# Editing a minibinder against an HMA domain-containing protein

The target is an HMA domain-containing protein.

Target sequence: MLSFLKKSKSANNEIIKLKISGMHCNSCSLNIENELEDLPGVVEANVHYAKSEATINFDPEKVKPAKIKSVIEKLGYQV

Starting minibinder: SNPPPSLSPLEAVELIYRIIRKAIRFGKGEQYAEKLEQVLSEAPESVRVLFQDVLDKARSGGVPWREIFRLFVEKASRNPEKRELVERLERRN

Predicted starting complex, target first:
């Protein structure tokens, strides 16, 4: 129903917020951002070191939250 | 074990490069200026001094990020290793 109001082939992005533990510096948060943004389907990732929080804008047709969490876990962090 | 510098000079240059490219792509100047300041605070002094003008322009809010990027490339190009890194990163894009 409402999908016709926002018709775009690949513009149905979603945003999730995740709590990330195990970061020790601002550079760590930026490396996580870079790894997530290299993942197909992730549009933008913002990882805030002091809040221990990530906000990820992604295309749900290309990537699922479980995959996003898996990438963060493979880097050695917990979500 | 190893004493910590937080970042090597080339690691810092790569992070600065990626921050500026994201700022251009997404247009969120204040957020990315803050991230740039954070990287420079963790970088060696030589990198902080080299790119202080880049940070100052980013924090001003009145300079387009594409101009900030040109200044960054100019500063990085003064050192052959930094120039080669930036050229390599540009080719990956």
């Amino acid at each position: 129903m409402l999908s016709f109001l926002k018709k775009s082939k690949s513009a149905n992005n979603e945003i999730i917020k995740l709590k990330i533990s195990g970061m020790h510096c601002n550079s760590c948060s930026l490396n996580i951002e870079n790894e997530l943004e290299d993942l197909p389907g992730v549009v933008e990732a913002n990882v805030h070191y002091a809040k221990s929080e990530a906000t990820i804008n992604f295309d749900p047709e290309k990537v699922k939250p479980a995959k996003i969490k898996s990438v963060i876990e493979k880097l050695g962090y917990q979500v | 074990s190893n004493p910590p510098p937080s970042l090597s000079p080339l690691e810092a240059v790569e992070l600065i490069y990626r921050i500026i490219r994201k700022a251009i792509r997404f247009g969120k100047g204040e957020q990315y200026a803050e991230k740039l300041e954070q990287v420079l605070s963790e970088a060696p002094e030589s990198v902080r001094v080299l790119f202080q003008d880049v940070l100052d322009k980013a924090r001003s809010g009145g300079v387009p990020w594409r101009e900030i990027f040109r200044l960054f490339v100019e500063k990085a190009s003064r050192n052959p290793e930094k120039r080669e890194l930036v050229e390599r990163l540009e080719r990956r894009n």

All structures and effects on binding described here were computed by a model, and none was measured.

## 1. Q38R

With Q38R, the design scored below the starting binder, which remained the incumbent. Q38, on the binder's second helix, had rested against target N26. Arginine is longer and positively charged, and it may have fitted poorly in this arrangement, but the predicted complex was too uncertain to show where it went.

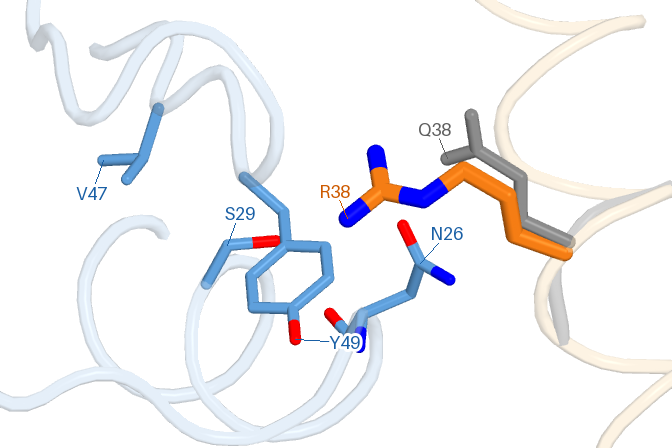
Q38R laid onto the earlier pose near target N26, S29, V47 and Y49, with the old side chain gray, the new one orange and target residues blue. Here and below, any dashes link polar atoms that lie close in one sampled model; some don't hold up in repeat predictions, and the text doesn't count them.

## 2. K22Q/F26L

The modelled interface deteriorated sharply with K22Q/F26L. On the binder's first helix, K22 had formed salt bridges with target E33 and E37, while F26 lay against target strand residues V43 and E44. Glutamine lacks the charge and leucine the broad ring. No reliable pose emerged, and either loss could have been responsible.

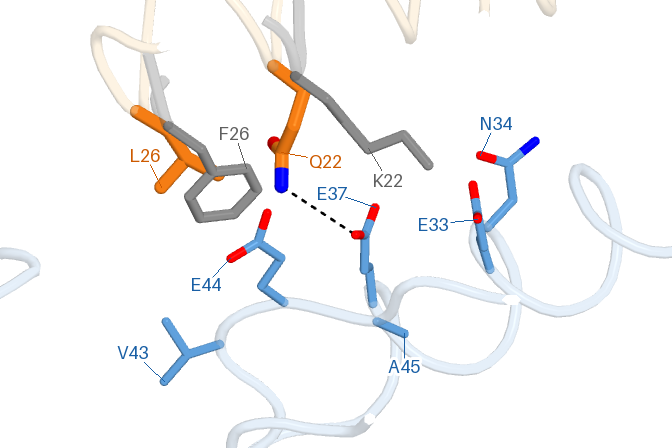
K22Q/F26L with target E33, N34, E37, V43, E44 and A45.

## 3. Y32W

Y32W made the design far less likely to bind, by the model. Y32, on the binder's second helix, had hydrogen-bonded to target E44. Tryptophan is bulkier and lacks the hydroxyl, so a lost bond or crowding might explain why the binder could no longer be placed with confidence.

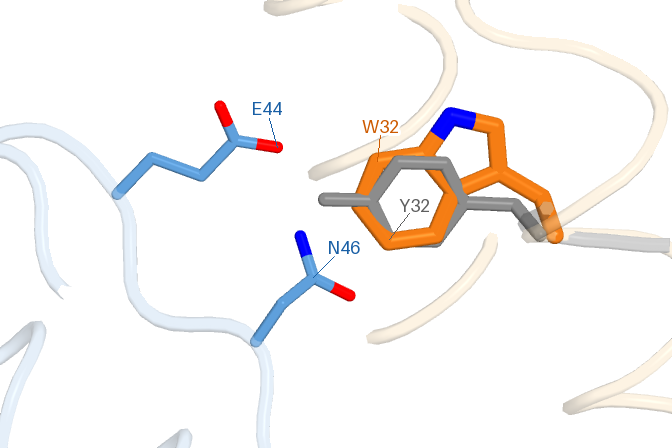
Y32W laid onto the earlier pose, beside target E44 and N46.

## 4. E42L

The E42L design scored far below the incumbent. E42, further along the binder's second helix, had hydrogen-bonded to both the side chains and the backbone of target N26 and S27. Leucine's side chain cannot make such bonds, and the docking became uncertain, suggesting that this polar anchor helped hold the starting pose.

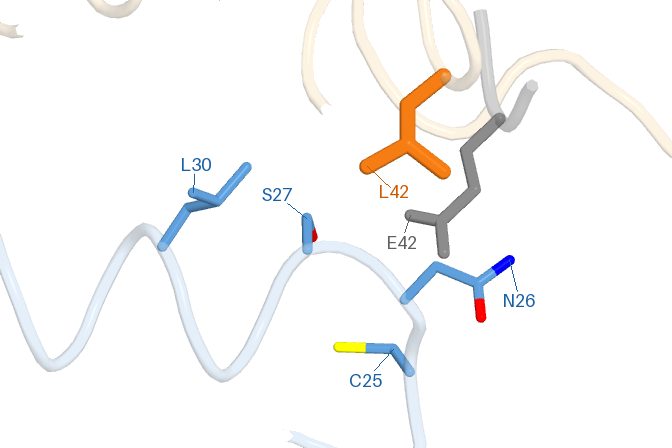
E42L with target C25, N26, S27 and L30.

## 5. Q38E

Q38E left the design less likely to bind, by the model. Glutamate keeps roughly the shape of the glutamine that touched target N26, but brings a negative charge toward an acidic surface. Repulsion is plausible, although there was no dependable pose to confirm it.

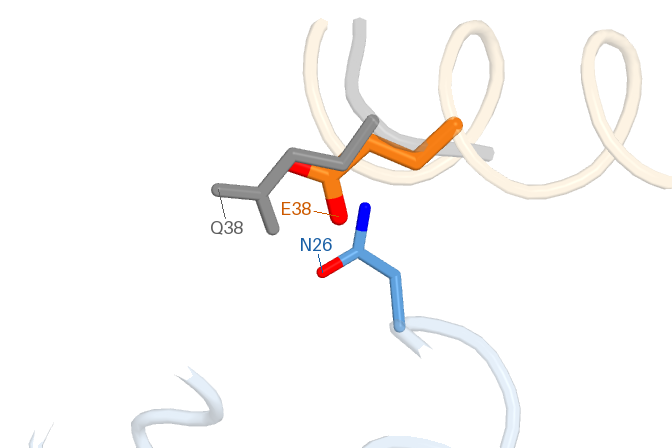
Q38E beside target N26.

## 6. L7N/L15T

With L7N/L15T, the modelled interface deteriorated. Binder L7, in the opening loop, and L15, on the first helix, had both leaned against target S27. The more polar replacements may have covered that spot less well, but the pose was unresolved and the two effects cannot be separated.

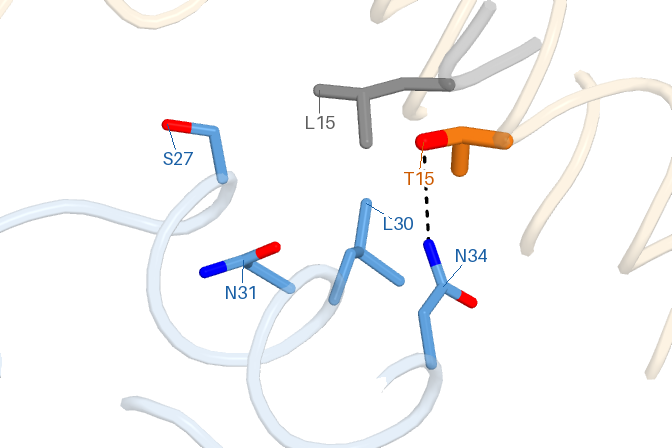
L15T with target S27, L30, N31 and N34.

## 7. F26E

F26E put the design far below the incumbent. The binder's ring, which had covered target V43 and E44, gave way to a carboxylate near target E37 and E44. The model found no convincing placement, perhaps because lost packing was compounded by like charges.

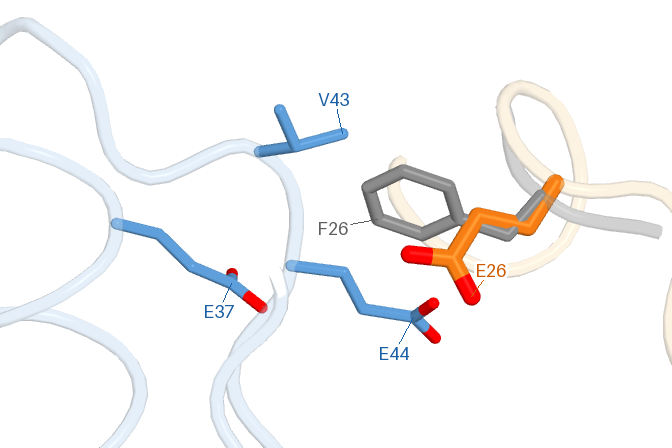
F26E laid onto the earlier pose, near target E37, V43 and E44.

## 8. F26Q

The modelled interface deteriorated greatly with F26Q, and the pose was again uncertain. Glutamine is neutral, so charge repulsion cannot account for both this result and the last. The starting binder seems to have relied on its ring's contact with target V43 and E44, for which glutamine offered no substitute.

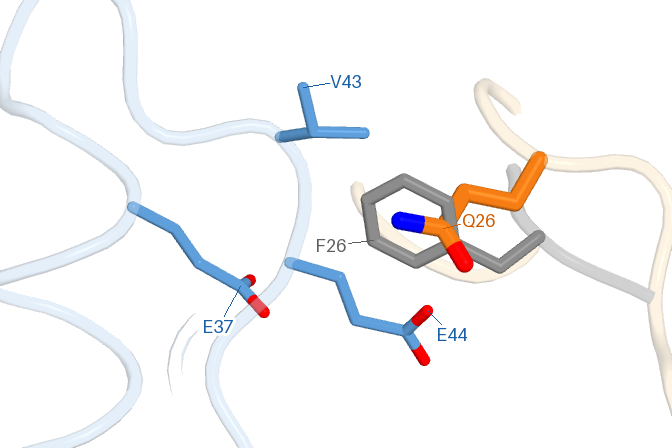
F26Q near target E37, V43 and E44.

## 9. S6D/L50Q

The S6D/L50Q design scored above the incumbent and replaced it. Binder position 6 lies in the opening loop and position 50 on the third helix, and neither touched the target consistently before or after. Elsewhere, binder L15 lost contact with target S27, and binder F26 with target V43. These contacts do not explain the gain, and neither edit can be credited alone.

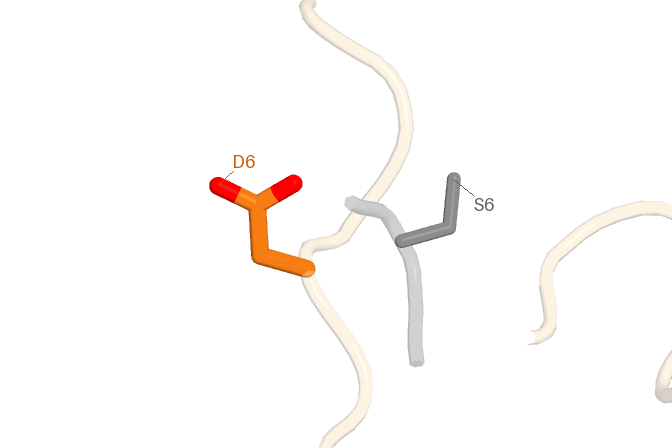
S6D, with no target residue close enough to be drawn.

## 10. Q31Y

Adding Q31Y improved the modelled interface, and this design became the incumbent. Q31, on the binder's second helix, had hydrogen-bonded to target N46. The tyrosine lay against target E33, N46 and H48, and hydrogen-bonded to E33 and the backbone of V47. A broad ring with a polar tip probably suited this site because it could bridge the target's helix and strand.

Other contacts formed too: binder I19 met target L30, binder K22 hydrogen-bonded to target N34, and binder F26 returned to target V43.

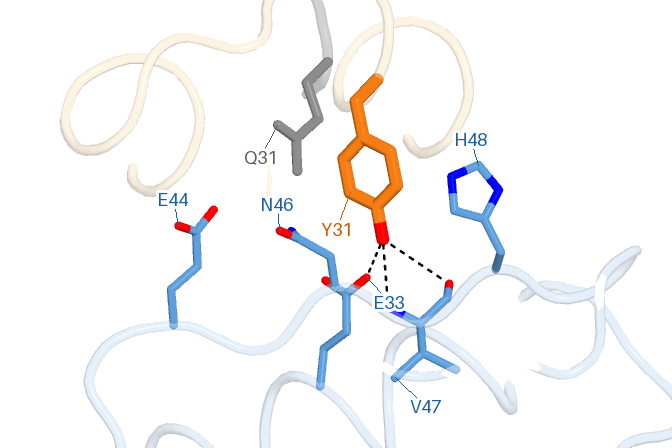
Q31Y with target E33, E44, N46, V47 and H48.

## 11. K22A

By the model, K22A made binding much less likely. The binder's lysine had paired with target E33 and E37 and hydrogen-bonded to target N34. Alanine has neither the reach nor the charge to do so, and no trustworthy pose remained. This single edit supports the idea that losing the lysine also contributed to the K22Q/F26L result.

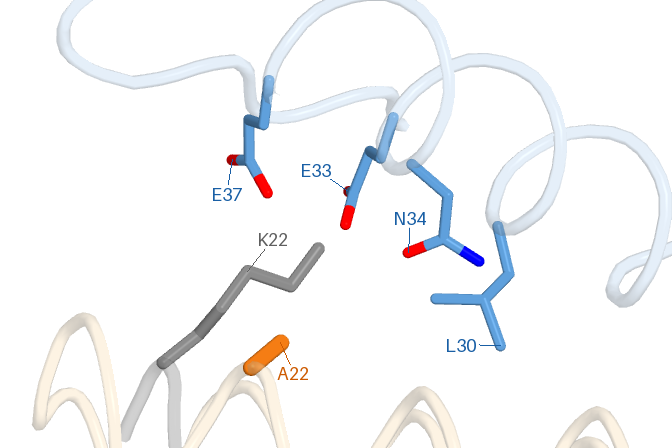
K22A with target L30, E33, N34 and E37.

## 12. Q38E

Tried on the current incumbent, Q38E scored below it. This time the pose was clear, and the binder's glutamate touched target N26 just as glutamine had. The contacts therefore do not explain the drop, though an unfavorable negative charge would fit both tests of this edit.

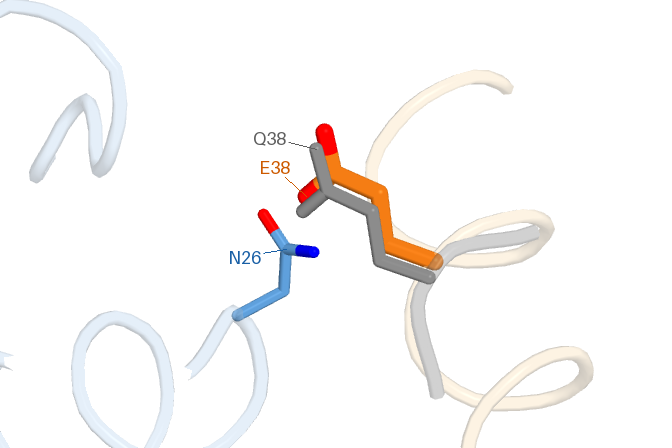
Q38E next to target N26.

## 13. K28P/K35F

K28P/K35F caused a large deterioration in the modelled interface. K28, in the loop between the binder's first two helices, had made a salt bridge with target E44 and a hydrogen bond with N46. K35, on the binder's second helix, had paired with target E33 and hydrogen-bonded to S29 and the V47 backbone.

Both charges were removed, and proline may also have distorted the loop. The binder's position became uncertain, and each edit's share is unknown.

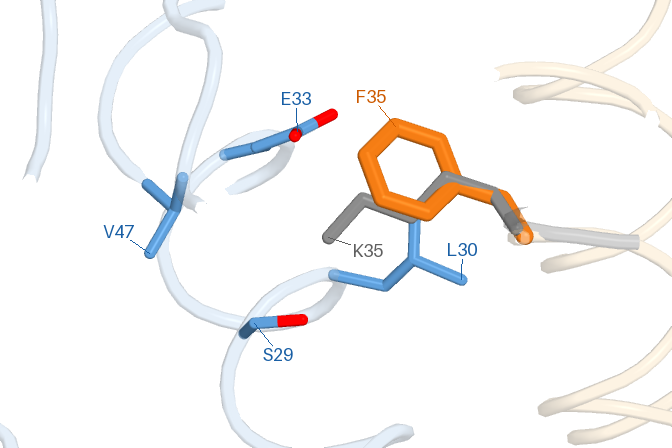
K35F laid onto the earlier pose, among target S29, L30, E33 and V47.

## 14. F26M/E42Y

The F26M/E42Y design was less likely to bind than the incumbent, by the model. Binder M26 kept no stable contact where phenylalanine had touched target V43 and E44. Binder Y42 lay against target N26, S27 and L30, but without glutamate's hydrogen bonds.

The binder also moved. Its D6 bonded to the target N26 backbone and its R18 paired with target E35. Its I19 left target L30, however, and its K22 lost the salt bridges to target E33 and E37, merely resting against the latter. The new contacts apparently did not repay the losses.

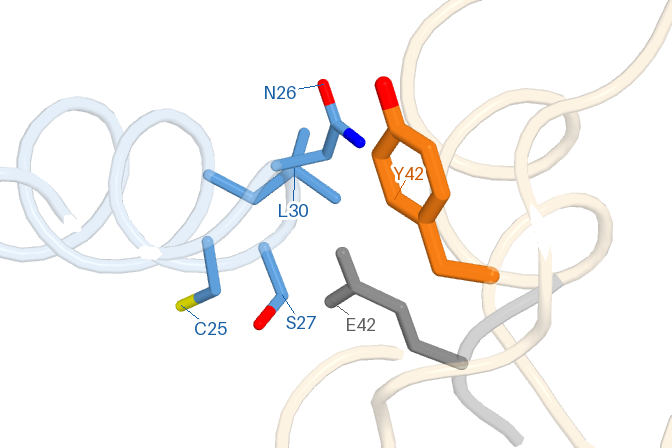
E42Y with target C25, N26, S27 and L30.

## 15. Q38R

On this incumbent, Q38R improved the modelled interface and was carried forward. Where the binder's glutamine had touched target N26, arginine hydrogen-bonded to target S29, lay along L30 and formed a salt bridge with E33. Its long chain and charged tip suited a hydrophobic residue flanked by polar and acidic ones.

The pose changed as well. Binder L15, R18 and K22 gained contacts with target N34, E35 and E37, respectively. Binder I19 left target L30, binder K22 lost its salt bridge to target E33, and binder F26 left target V43.

The same edit had scored below the starting binder in design 1. Since then S6D/L50Q and Q31Y had been added, and one or more of them presumably made this arrangement accessible.

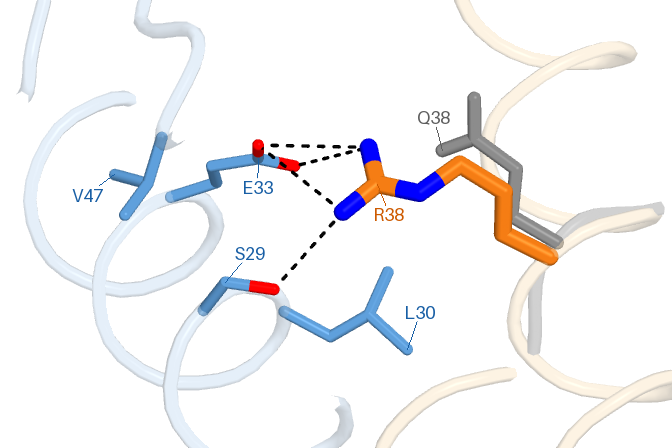
Q38R with target S29, L30, E33 and V47, the old binder laid onto the new pose.

## 16. F26K/S41E

With F26K/S41E, the design scored above the incumbent and took its place. Binder F26 had by now only grazed target E37, whereas lysine hydrogen-bonded to the backbone of target E37 and V42. Position 41, on the binder's second helix, had no lasting target contact as either residue. Binder R25 gained a salt bridge with target D38, while binder K28 lost a hydrogen bond to the target V43 backbone.

Earlier replacements of F26 had removed a ring that was in use. Here it was nearly idle, and an amine could plausibly do more among the backbone carbonyls, although the paired edit prevents crediting lysine alone.

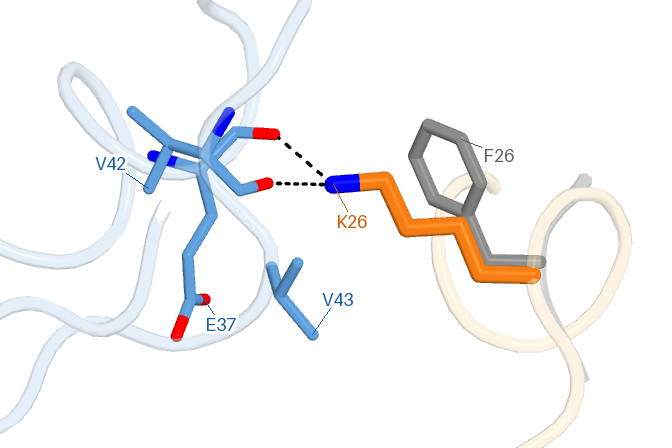
F26K with target E37, V42 and V43.

## What the predictions favor against this target

The best design carried S6D/F26K/Q31Y/Q38R/S41E/L50Q. It scored far above the starting binder, with a confidently predicted interface.

Final sequence: SNPPPDLSPLEAVELIYRIIRKAIRKGKGEYYAEKLERVLEEAPESVRVQFQDVLDKARSGGVPWREIFRLFVEKASRNPEKRELVERLERRN

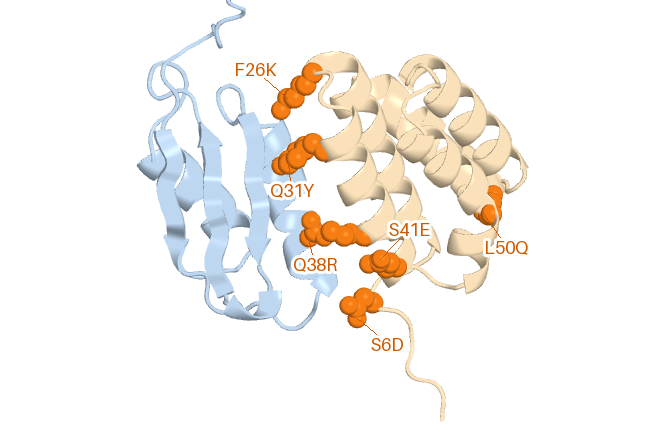
The final complex, with the target pale blue, the binder pale orange and side chains that differ from the start as orange spheres.

Above all, the predictions favored long, positively charged side chains facing the target's acidic residues. In the final model, binder R18 paired with target E35, K22 and R25 with D38, K28 with E44, K35 with E33 and E37, and R38 with E33.

They also favored tyrosine at binder position 31, which finally lay against target E37 and E44 and hydrogen-bonded to E37 and the A45 backbone. Binder L7, L15 and V39 supplied nonpolar contact with target S27, N34 and L30, respectively, and binder D6 bonded to the target N26 backbone.

The models disfavored removing the binder's interface lysines, placing glutamate at 26 or 38, and making L7 and L15 polar together. Y32W and E42L were also costly in the starting binder, although neither original residue was among the final contacts.

Some preferences depended on context. Binder position 26 was best left as phenylalanine while its ring touched the target strand, and lysine was tested only after that contact had gone. Arginine at 38 was favored only after other edits, so a rejected edit can merit another test once the design has changed.